User: The target is a bacterial ribosome-associated protein, or possibly one domain of it, and the binder is an antibody Fv.

Target sequence: MQTFHLDNHPHVELCDLLKLQGWCDSGAQAKNLIADGQVKVDGVIDTRKRAKIVAGQVVDFAGQQARVVA

Starting Fv: VH: QVQLQQPGAELVQPGTSVRLSCKASGYTFTSHPMHWVKQRPGQGLEWIGEIKPKDGKTNYNEKFKTKATLTVDKSSSTAYMQLSSLTSEDSAVYYCTRSDPFKQQHEYWGQGTLVTVSA VL: DIQMTQSPASLSASVGETVTITCRASGNNGQDIAWYQQKQGKSPQLLVYNLDDLEDGVPSRFSGSESGTQYSLKINSLQPEDFGSYYCQHLKNGLYTFGSGTKLELK

The two are predicted to dock like this:
């Protein structure tokens, strides 16, 4: 379980989170992976490229997990 | 509101150094990287580098690695860029610009400082 | 490392026309592309990031797209306030590269 810190920000967009975690190479690539149904938020597939992810949520991609924290 | 304040102009002599300032207000200074961008008259934009105010870590465009030195003063929320060994090629407008750490794009810009390396 | 070739270098168009500005990356792969507008005598402003996402407050007549290594900014139904210079920007591995720029003149 990796951790993503919001550091005084209210949320992170799902595509930016994938890029920042190093799970893909770009925000554009992240958006394609999300639209293709390869990403889960709190155990549920989420195809919203710009989904606002807040503290307490867990994002899954390709066997990798990250918990978003304040 | 986010503001990045820069002096309007600096007139300097060849072979000297100059330190440009960028005073940030309207946000937590340590929460966003600060970048510097060069624009020569009638020409395009060149990224110089960035500094993370939280720990002072820098990342430079290789072209500018020996020309520019980026620093911050957290107590005054001010970013600095020192340009060394000035030549006429350094005459340009220099912008400071704040990036969003998640988008990694330049959302707020200073008004720029026109540096003129005189004759 | 990555060069951004932007075309055309300048462009004249009338209000109400649709224009496309292109940017081509050398040594391509999954690039983060942004577009900036710089009006005469002003600082640059972000228009588009992550290829095709509009920055808040940017009119929907602006759109970004890609085809292979070519990236495009399309402006539908030009308005008088759209004249100025446009720059693409590439981001990879923490390094930012601006394109050569396109000057859009309204005629």
């Amino acid at each position: 379980m990796q951790t993503f810190h919001l550091d005084n920000h209210p949320h992170v967009e799902l595509c930016d989170l994938l890029k920042l975690q190093g799970w893909c190479d770009s925000g554009a690539q992240a958006k394609n992976l999300i639209a293709d149904g390869q990403v889960k938020v709190d155990g549920v597939i989420d195809t919203r490229k710009r989904a606002k992810i807040v503290a307490g949520q867990v994002v899954d991609f390709a066997g990798q997990q990250a918990r978003v924290v304040a | 509101q986010v503001q990045l304040q820069q002096p309007g102009a600096e007139l300097v002599q060849p072979g000297t150094s100059v330190r440009l300032s960028c005073k940030a207000s309207g946000y937590t200074f340590t929460s966003h990287p600060m970048h510097w961008v060069k624009q020569r008259p009638g020409q395009g934009l060149e990224w110089i580098g960035e500094i993370k105010p939280k720990d002072g870590k820098t990342n430079y465009n290789e072209k500018f690695k020996t020309k520019a030195t980026l620093t911050v003063d957290k107590s005054s929320s001010t970013a600095y860029m020192q340009l060394s060994s000035l030549t006429s090629e350094d005459s340009a407008v220099y912008y400071c610009t704040r990036s969003d750490p998640f988008k990694q794009q330049h959302e707020y810009w200073g008004q720029g400082t026109l540096v003129t390396v005189s004759a | 490392d990555i060069q951004m070739t932007q075309s055309p270098a300048s462009l004249s168009a009338s209000v109400g026309e649709t224009v496309t500005i292109t940017c081509r990356a050398s040594g391509n792969n999954g690039q983060d592309i942004a577009w900036y507008q710089q009006k005469q005598g002003k600082s640059p402003q972000l228009l588009v990031y992550n290829l095709d996402d509009l920055e808040d407050g940017v009119p929907s007549r602006f759109s970004g797209s890609e085809s292979g290594t070519q990236y495009s900014l399309k402006i539908n139904s030009l308005q008088p306030e759209d004249f100025g210079s446009y720059y693409c920007q590439h981001l990879k591995n923490g390094l930012y590269t601006f394109g050569s720029g396109t000057k859009l003149e309204l005629k």

What does the site look like?

Advisor: It combines hydrophobic residues (Phe4, Leu6, Val12, Leu20) and His9 with acidic Glu13 and Asp16, basic Lys19, Lys31 and Arg50, and a stretch of small residues, Ser26 to Ala28. Binder residues carry H: or L: for the heavy or light chain, numbered sequentially along each; unprefixed residues are the target's. Every structure and outcome here is computed, and none is measured.

User: Is the L:D32S candidate predicted to outperform the starting sequence?

Advisor: No, it is predicted to underperform. In CDR-L1, L:Asp32 forms a salt bridge with Lys19, rests against Ser26 and hydrogen-bonds to the Gly27 backbone. Serine, shorter and uncharged, only grazes Lys19, which probably explains the loss.

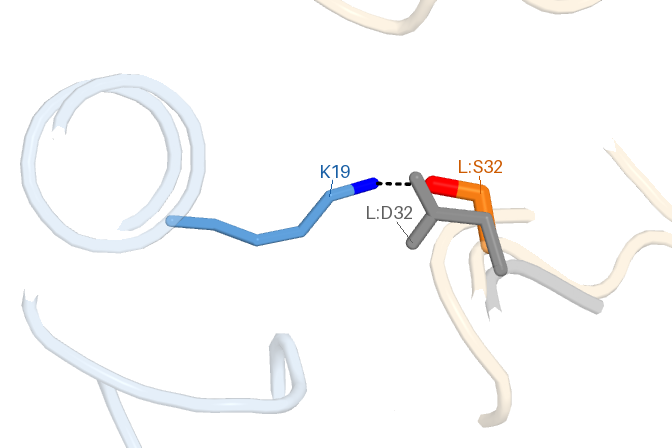
L:D32S near Lys19, with the old binder laid onto the new pose, the old side chain gray, the new one orange and target residues blue. Dashes in these pictures mark polar contacts in a single prediction; the text counts only contacts that most of the models share.

User: Does L:D53H reduce the predicted hold?

Advisor: Yes, the modelled hold is reduced. L:Asp53 in CDR-L2 forms salt bridges with Lys31 and Arg50. Histidine hydrogen-bonds to Glu13 and leans on Arg50, apparently a poor trade for charge pairing.

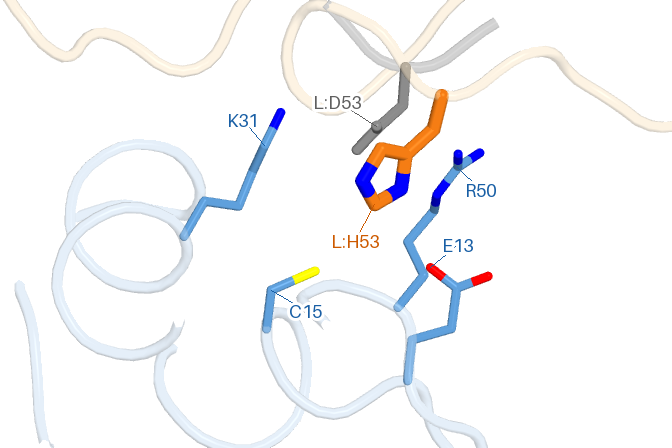
L:D53H with Glu13, Cys15, Lys31 and Arg50.

User: With L:D32Y+L:D53N, would predicted binding stay the same?

Advisor: No, it is predicted to fall sharply. The candidate has no reliable placement on the target, so its contacts cannot be read. Both mutations remove aspartates that pair with basic residues, but their separate effects are unknown.

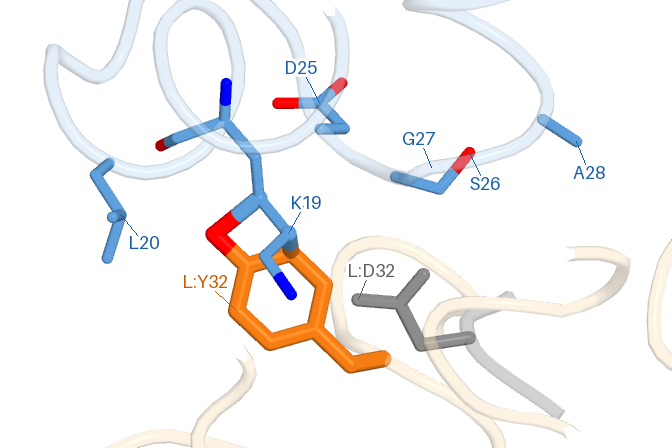
L:D32Y with Lys19, Leu20 and Asp25 through Ala28.

User: Would the binder do better or worse after H:F102M?

Advisor: Worse, by prediction. H:Phe102 in CDR-H3 nestles among Phe4, Leu6, His9, Val12 and Leu20. Methionine touches the same residues, so the contacts alone don't explain this. A flat, rigid ring may fill the patch better than a flexible chain.

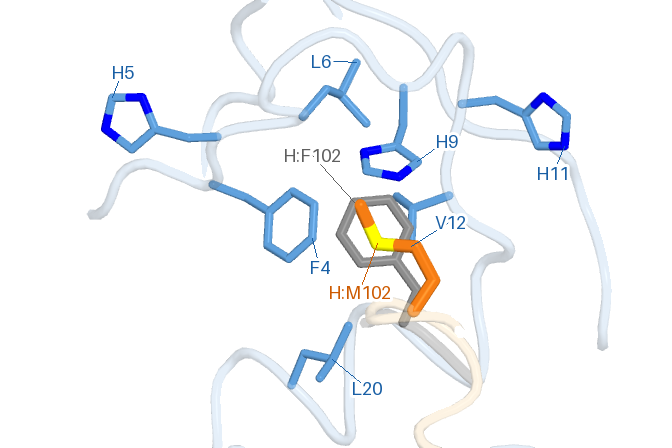
H:F102M among Phe4, Leu6, His9, Val12 and Leu20.

User: If we swap in L:D53K, does the hold change?

Advisor: Yes, it is predicted to lose much of its hold, and no dependable pose emerges. Lysine brings positive charge where aspartate pairs with Lys31 and Arg50, so repulsion is the likely cause.

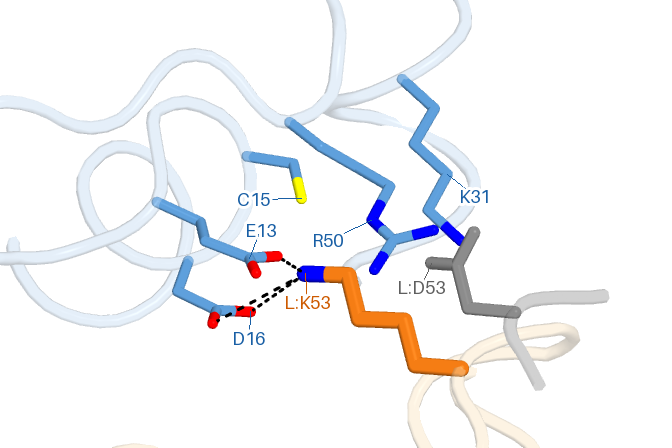
L:D53K with Glu13, Asp16, Lys31 and Arg50.

User: Is L:L51N a tighter or looser binder in the predictions?

Advisor: Tighter, as modelled, and it becomes the parent sequence. L:Leu51 in CDR-L2 presses against Ala28, which asparagine only brushes. L:Asp32 gains a hydrogen bond to the Ala28 backbone, though it loses packing against Lys19, and L:Asn50 loses its bond to Asp16. The smaller, polar side chain may let L:Asp32 settle against the target backbone.

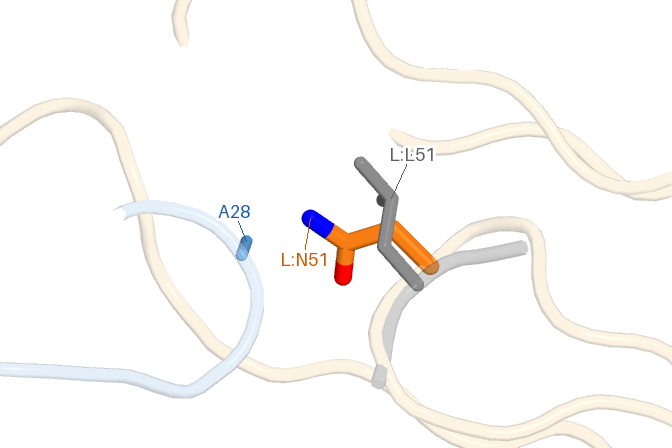
L:L51N beside Ala28.

User: Is L:D32E predicted to outperform the parent sequence?

Advisor: No, predicted performance is on par, and the parent sequence stays. Glutamate keeps the Lys19 salt bridge and Gly27 bond but gives up the Ser26 and Ala28 contacts. Set beside serine, this suggests that charge matters more than exact length.

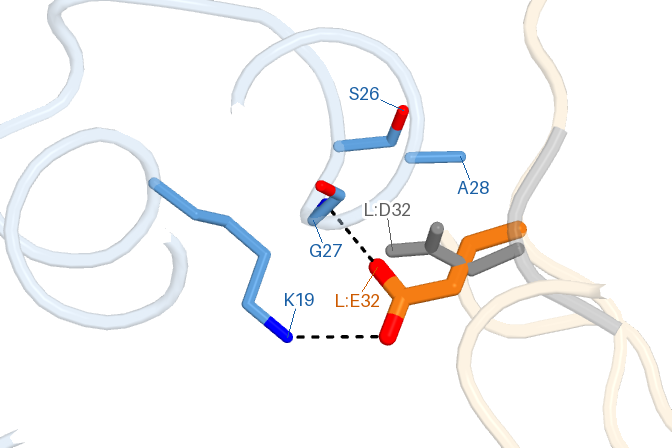
L:D32E with Lys19, Ser26, Gly27 and Ala28.

User: Does H:H32E weaken the hold?

Advisor: Yes, the predicted hold is greatly reduced. H:His32 in CDR-H1 hardly reaches His9, whereas glutamate hydrogen-bonds to it, and L:Asp53 regains a salt bridge with Arg50. These contacts don't account for the drop.

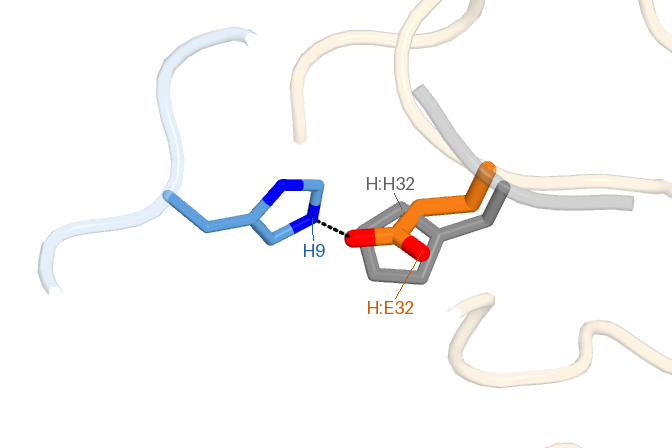
H:H32E beside His9.

User: With H:H32E+L:G30N, would binding match the parent sequence?

Advisor: No, it is expected to decrease. Glutamate again bonds to His9. In CDR-L1, the backbone bond from L:Gly30 to Ser26 gives way to a faint asparagine contact, while L:Tyr49 gains a bond to Glu13 and L:Asn50 to Asp16. The loss is milder than with H:H32E alone, so L:G30N may partly compensate in this setting.

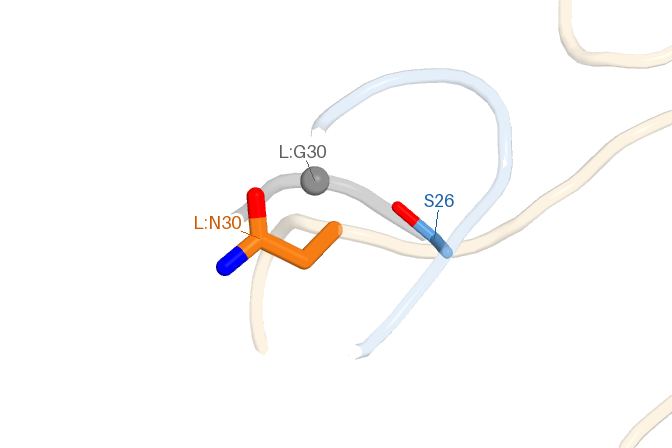
L:G30N beside Ser26.

User: Would binding be better or worse after H:Q105V?

Advisor: Neither, it is predicted to be similar, and the mutation is not kept. Neither glutamine nor valine at this CDR-H3 position makes lasting contact with the target, which probably explains the tolerance.

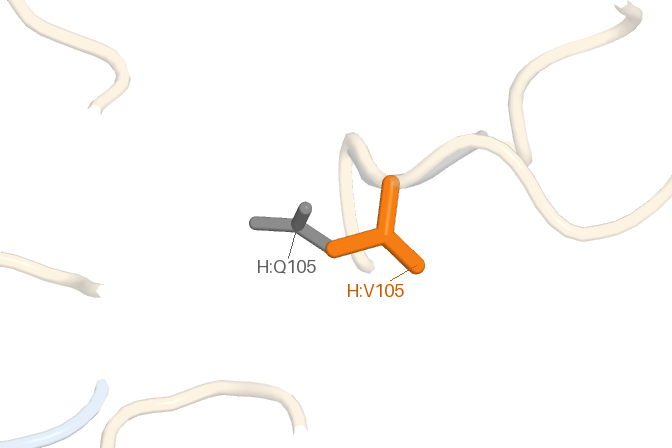
H:Q105V, with no target residue near enough to draw.

User: Does swapping in H:F102S alter the hold?

Advisor: Yes, the computed hold drops steeply, leaving the binder's position uncertain. Small, polar serine presumably cannot cover the hydrophobic patch that the phenylalanine ring occupies.

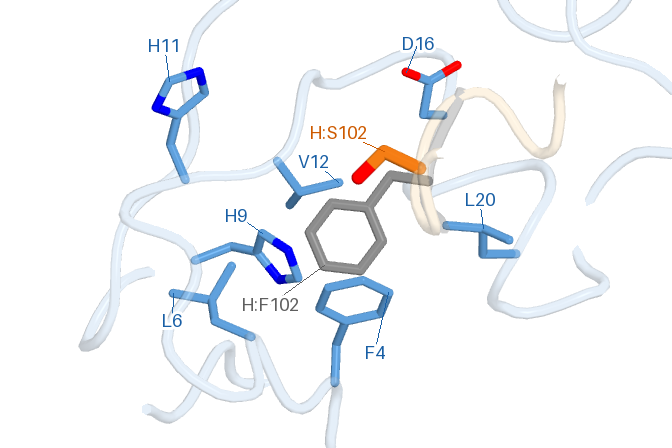
H:F102S with Phe4, Leu6, His9, Val12 and Leu20.

User: Is L:D53S tighter or looser than the parent sequence?

Advisor: Neither; predicted affinity matches, so aspartate stays. Serine replaces the Lys31 salt bridge with a hydrogen bond and lies against Arg50, while L:Tyr49 bonds to Glu13 and L:Asn50 to Asp16. In this parent sequence, a small polar partner for Lys31 seems sufficient.

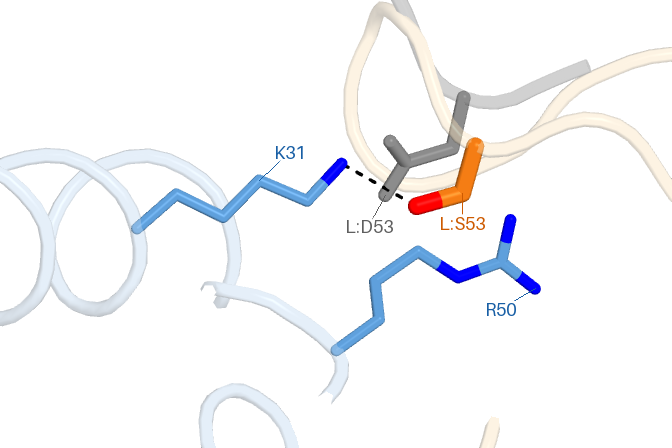
L:D53S with Lys31 and Arg50.

User: Is L:N50W predicted to beat the parent sequence?

Advisor: No, it is predicted to underperform by a wide margin. L:Asn50 in CDR-L2 has a backbone hydrogen bond with Lys31. Tryptophan instead spreads across Cys15, Asp16, Lys19, Gly27 and Lys31. H:Lys103 gains salt bridges with Glu13 and Asp16, but H:Gln104 loses its bond to Lys19. The bulky ring may crowd this polar surface, despite touching more of it.

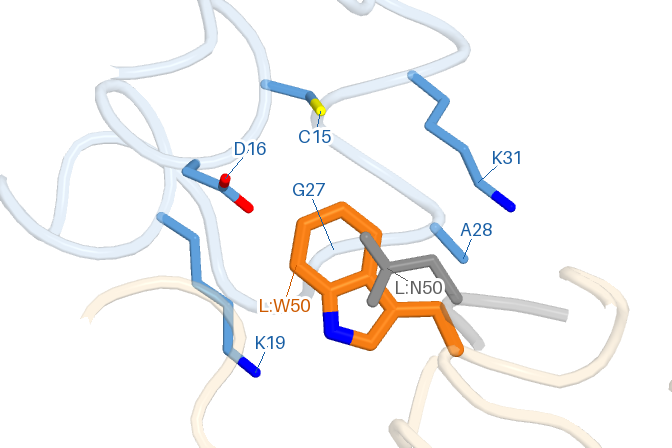
L:N50W with Cys15, Asp16, Lys19, Gly27 and Lys31.

User: Does L:Y49W reduce the hold?

Advisor: Yes, the modelled hold weakens. L:Tyr49, a framework residue, hydrogen-bonds to Arg50. Tryptophan only skims Glu13, Asp16 and Arg50, and although L:Asp53 pairs with Arg50 again, the larger ring seems to fit poorly.

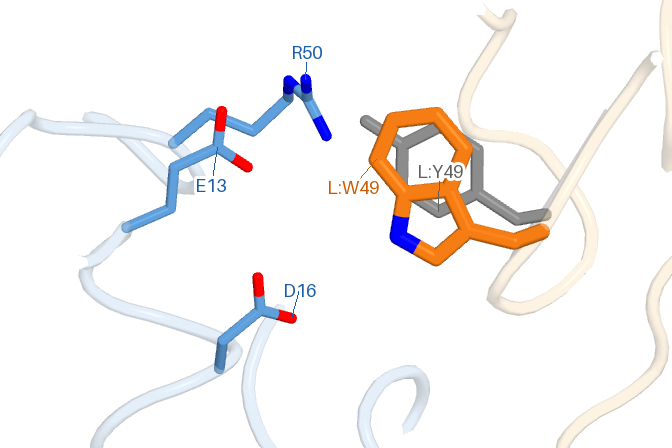
L:Y49W with Glu13, Asp16 and Arg50.

User: If H:K103R were the only difference, would binding stay the same?

Advisor: No, it is predicted to increase, making this the parent sequence. H:Lys103 in CDR-H3 makes only slight contact with Asp16, whereas arginine forms a salt bridge with Glu13. That pairing, helped by arginine's reach and broad charged tip, seems to outweigh its nearness to positive Arg50 and the loss of L:Asp53's packing against Lys31.

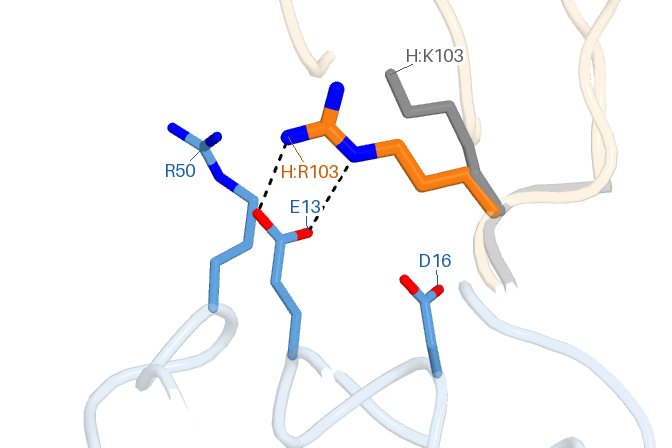
H:K103R with Glu13, Asp16 and Arg50.

User: Would the binder do better or worse after L:N51Y?

Advisor: Worse, the prediction says. Tyrosine lies against Ala28 and Lys31, and L:Asp53 gains a salt bridge with Lys49. However, the bonds from L:Gly30 to Ser26 and from L:Asp32 to Ala28 disappear. As with leucine, bulk here seems to keep CDR-L1 from seating fully.

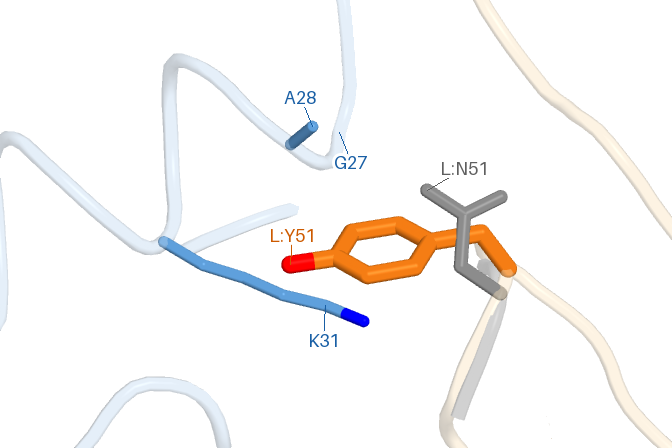
L:N51Y with Gly27, Ala28 and Lys31.

User: If we swap in H:F102A, does it hold on any differently?

Advisor: Yes, a severe loss is predicted, with no trustworthy pose. Alanine is nonpolar but tiny, so alongside serine and methionine it suggests that this patch needs size and shape as well as hydrophobicity.

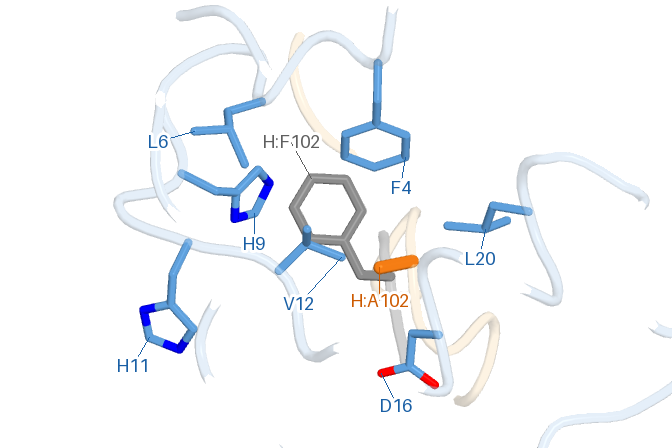
H:F102A with Phe4, Leu6, His9, Val12 and Leu20.

User: Is L:Y49F+L:L95I tighter or looser than the parent sequence?

Advisor: Tighter, by prediction, and both mutations are kept. Phenylalanine trades tyrosine's hydrogen bond to Arg50 for ring packing against it, and L:Asn50 now bonds to Arg50. In CDR-L3, neither L:Leu95 nor its isoleucine replacement consistently touches the target. The rearrangement around Arg50 is a plausible cause, but neither mutation is tried alone, so neither can take the credit.

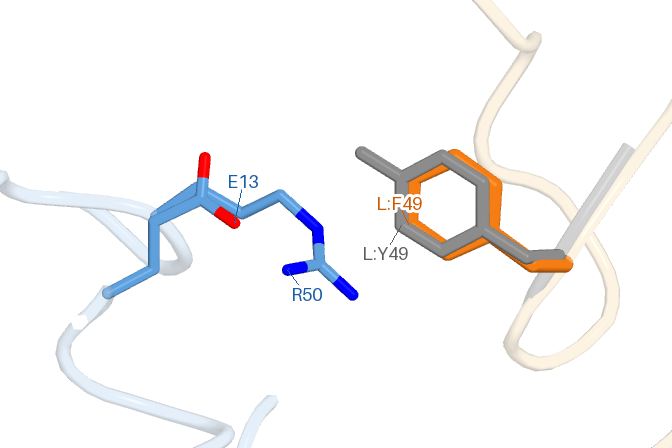
L:Y49F with Glu13 and Arg50.

User: Which sequence comes out best overall?

Advisor: The one carrying H:K103R+L:Y49F+L:L51N+L:L95I. It is predicted to bind far better than the starting sequence, with a confidently modelled interface.

Final Fv: VH: QVQLQQPGAELVQPGTSVRLSCKASGYTFTSHPMHWVKQRPGQGLEWIGEIKPKDGKTNYNEKFKTKATLTVDKSSSTAYMQLSSLTSEDSAVYYCTRSDPFRQQHEYWGQGTLVTVSA VL: DIQMTQSPASLSASVGETVTITCRASGNNGQDIAWYQQKQGKSPQLLVFNNDDLEDGVPSRFSGSESGTQYSLKINSLQPEDFGSYYCQHLKNGIYTFGSGTKLELK

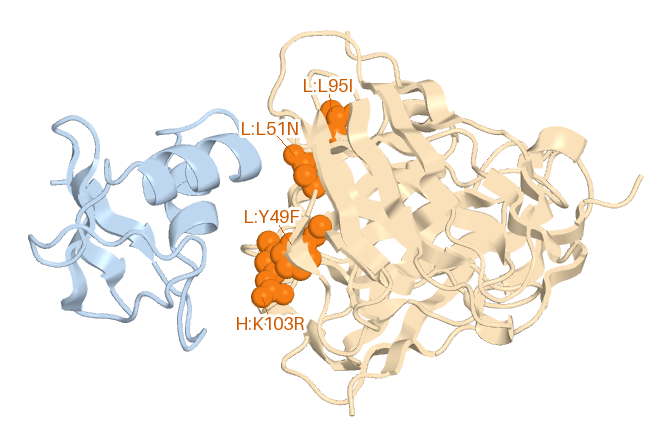
The whole final complex, target pale blue and binder pale orange, with side chains that differ from the start as orange spheres.

User: What does this target want from a binder?

Advisor: The predictions favor a large aromatic anchor, H:Phe102, in the patch formed by Phe4, Leu6, His9, Val12 and Leu20. Polar partners surround it: H:Arg103 for Glu13, H:Gln104 and an acid at L:32 for Lys19, and L:Asp52 and L:Asp53 for Lys31. Serine can stand in at L:53. They also favor compact polar residues at L:50 and L:51, which seem to leave CDR-L1 room to bond along Ser26 to Ala28. Phenylalanine at L:49 suits Arg50, at least together with L:Ile95.

They disfavor shrinking or replacing the anchor ring, serine at L:32, lysine or histidine at L:53, glutamate at H:32, tryptophan at L:49 or L:50, and tyrosine at L:51. Across this polar surface, a bigger side chain can add contacts and still lower predicted binding.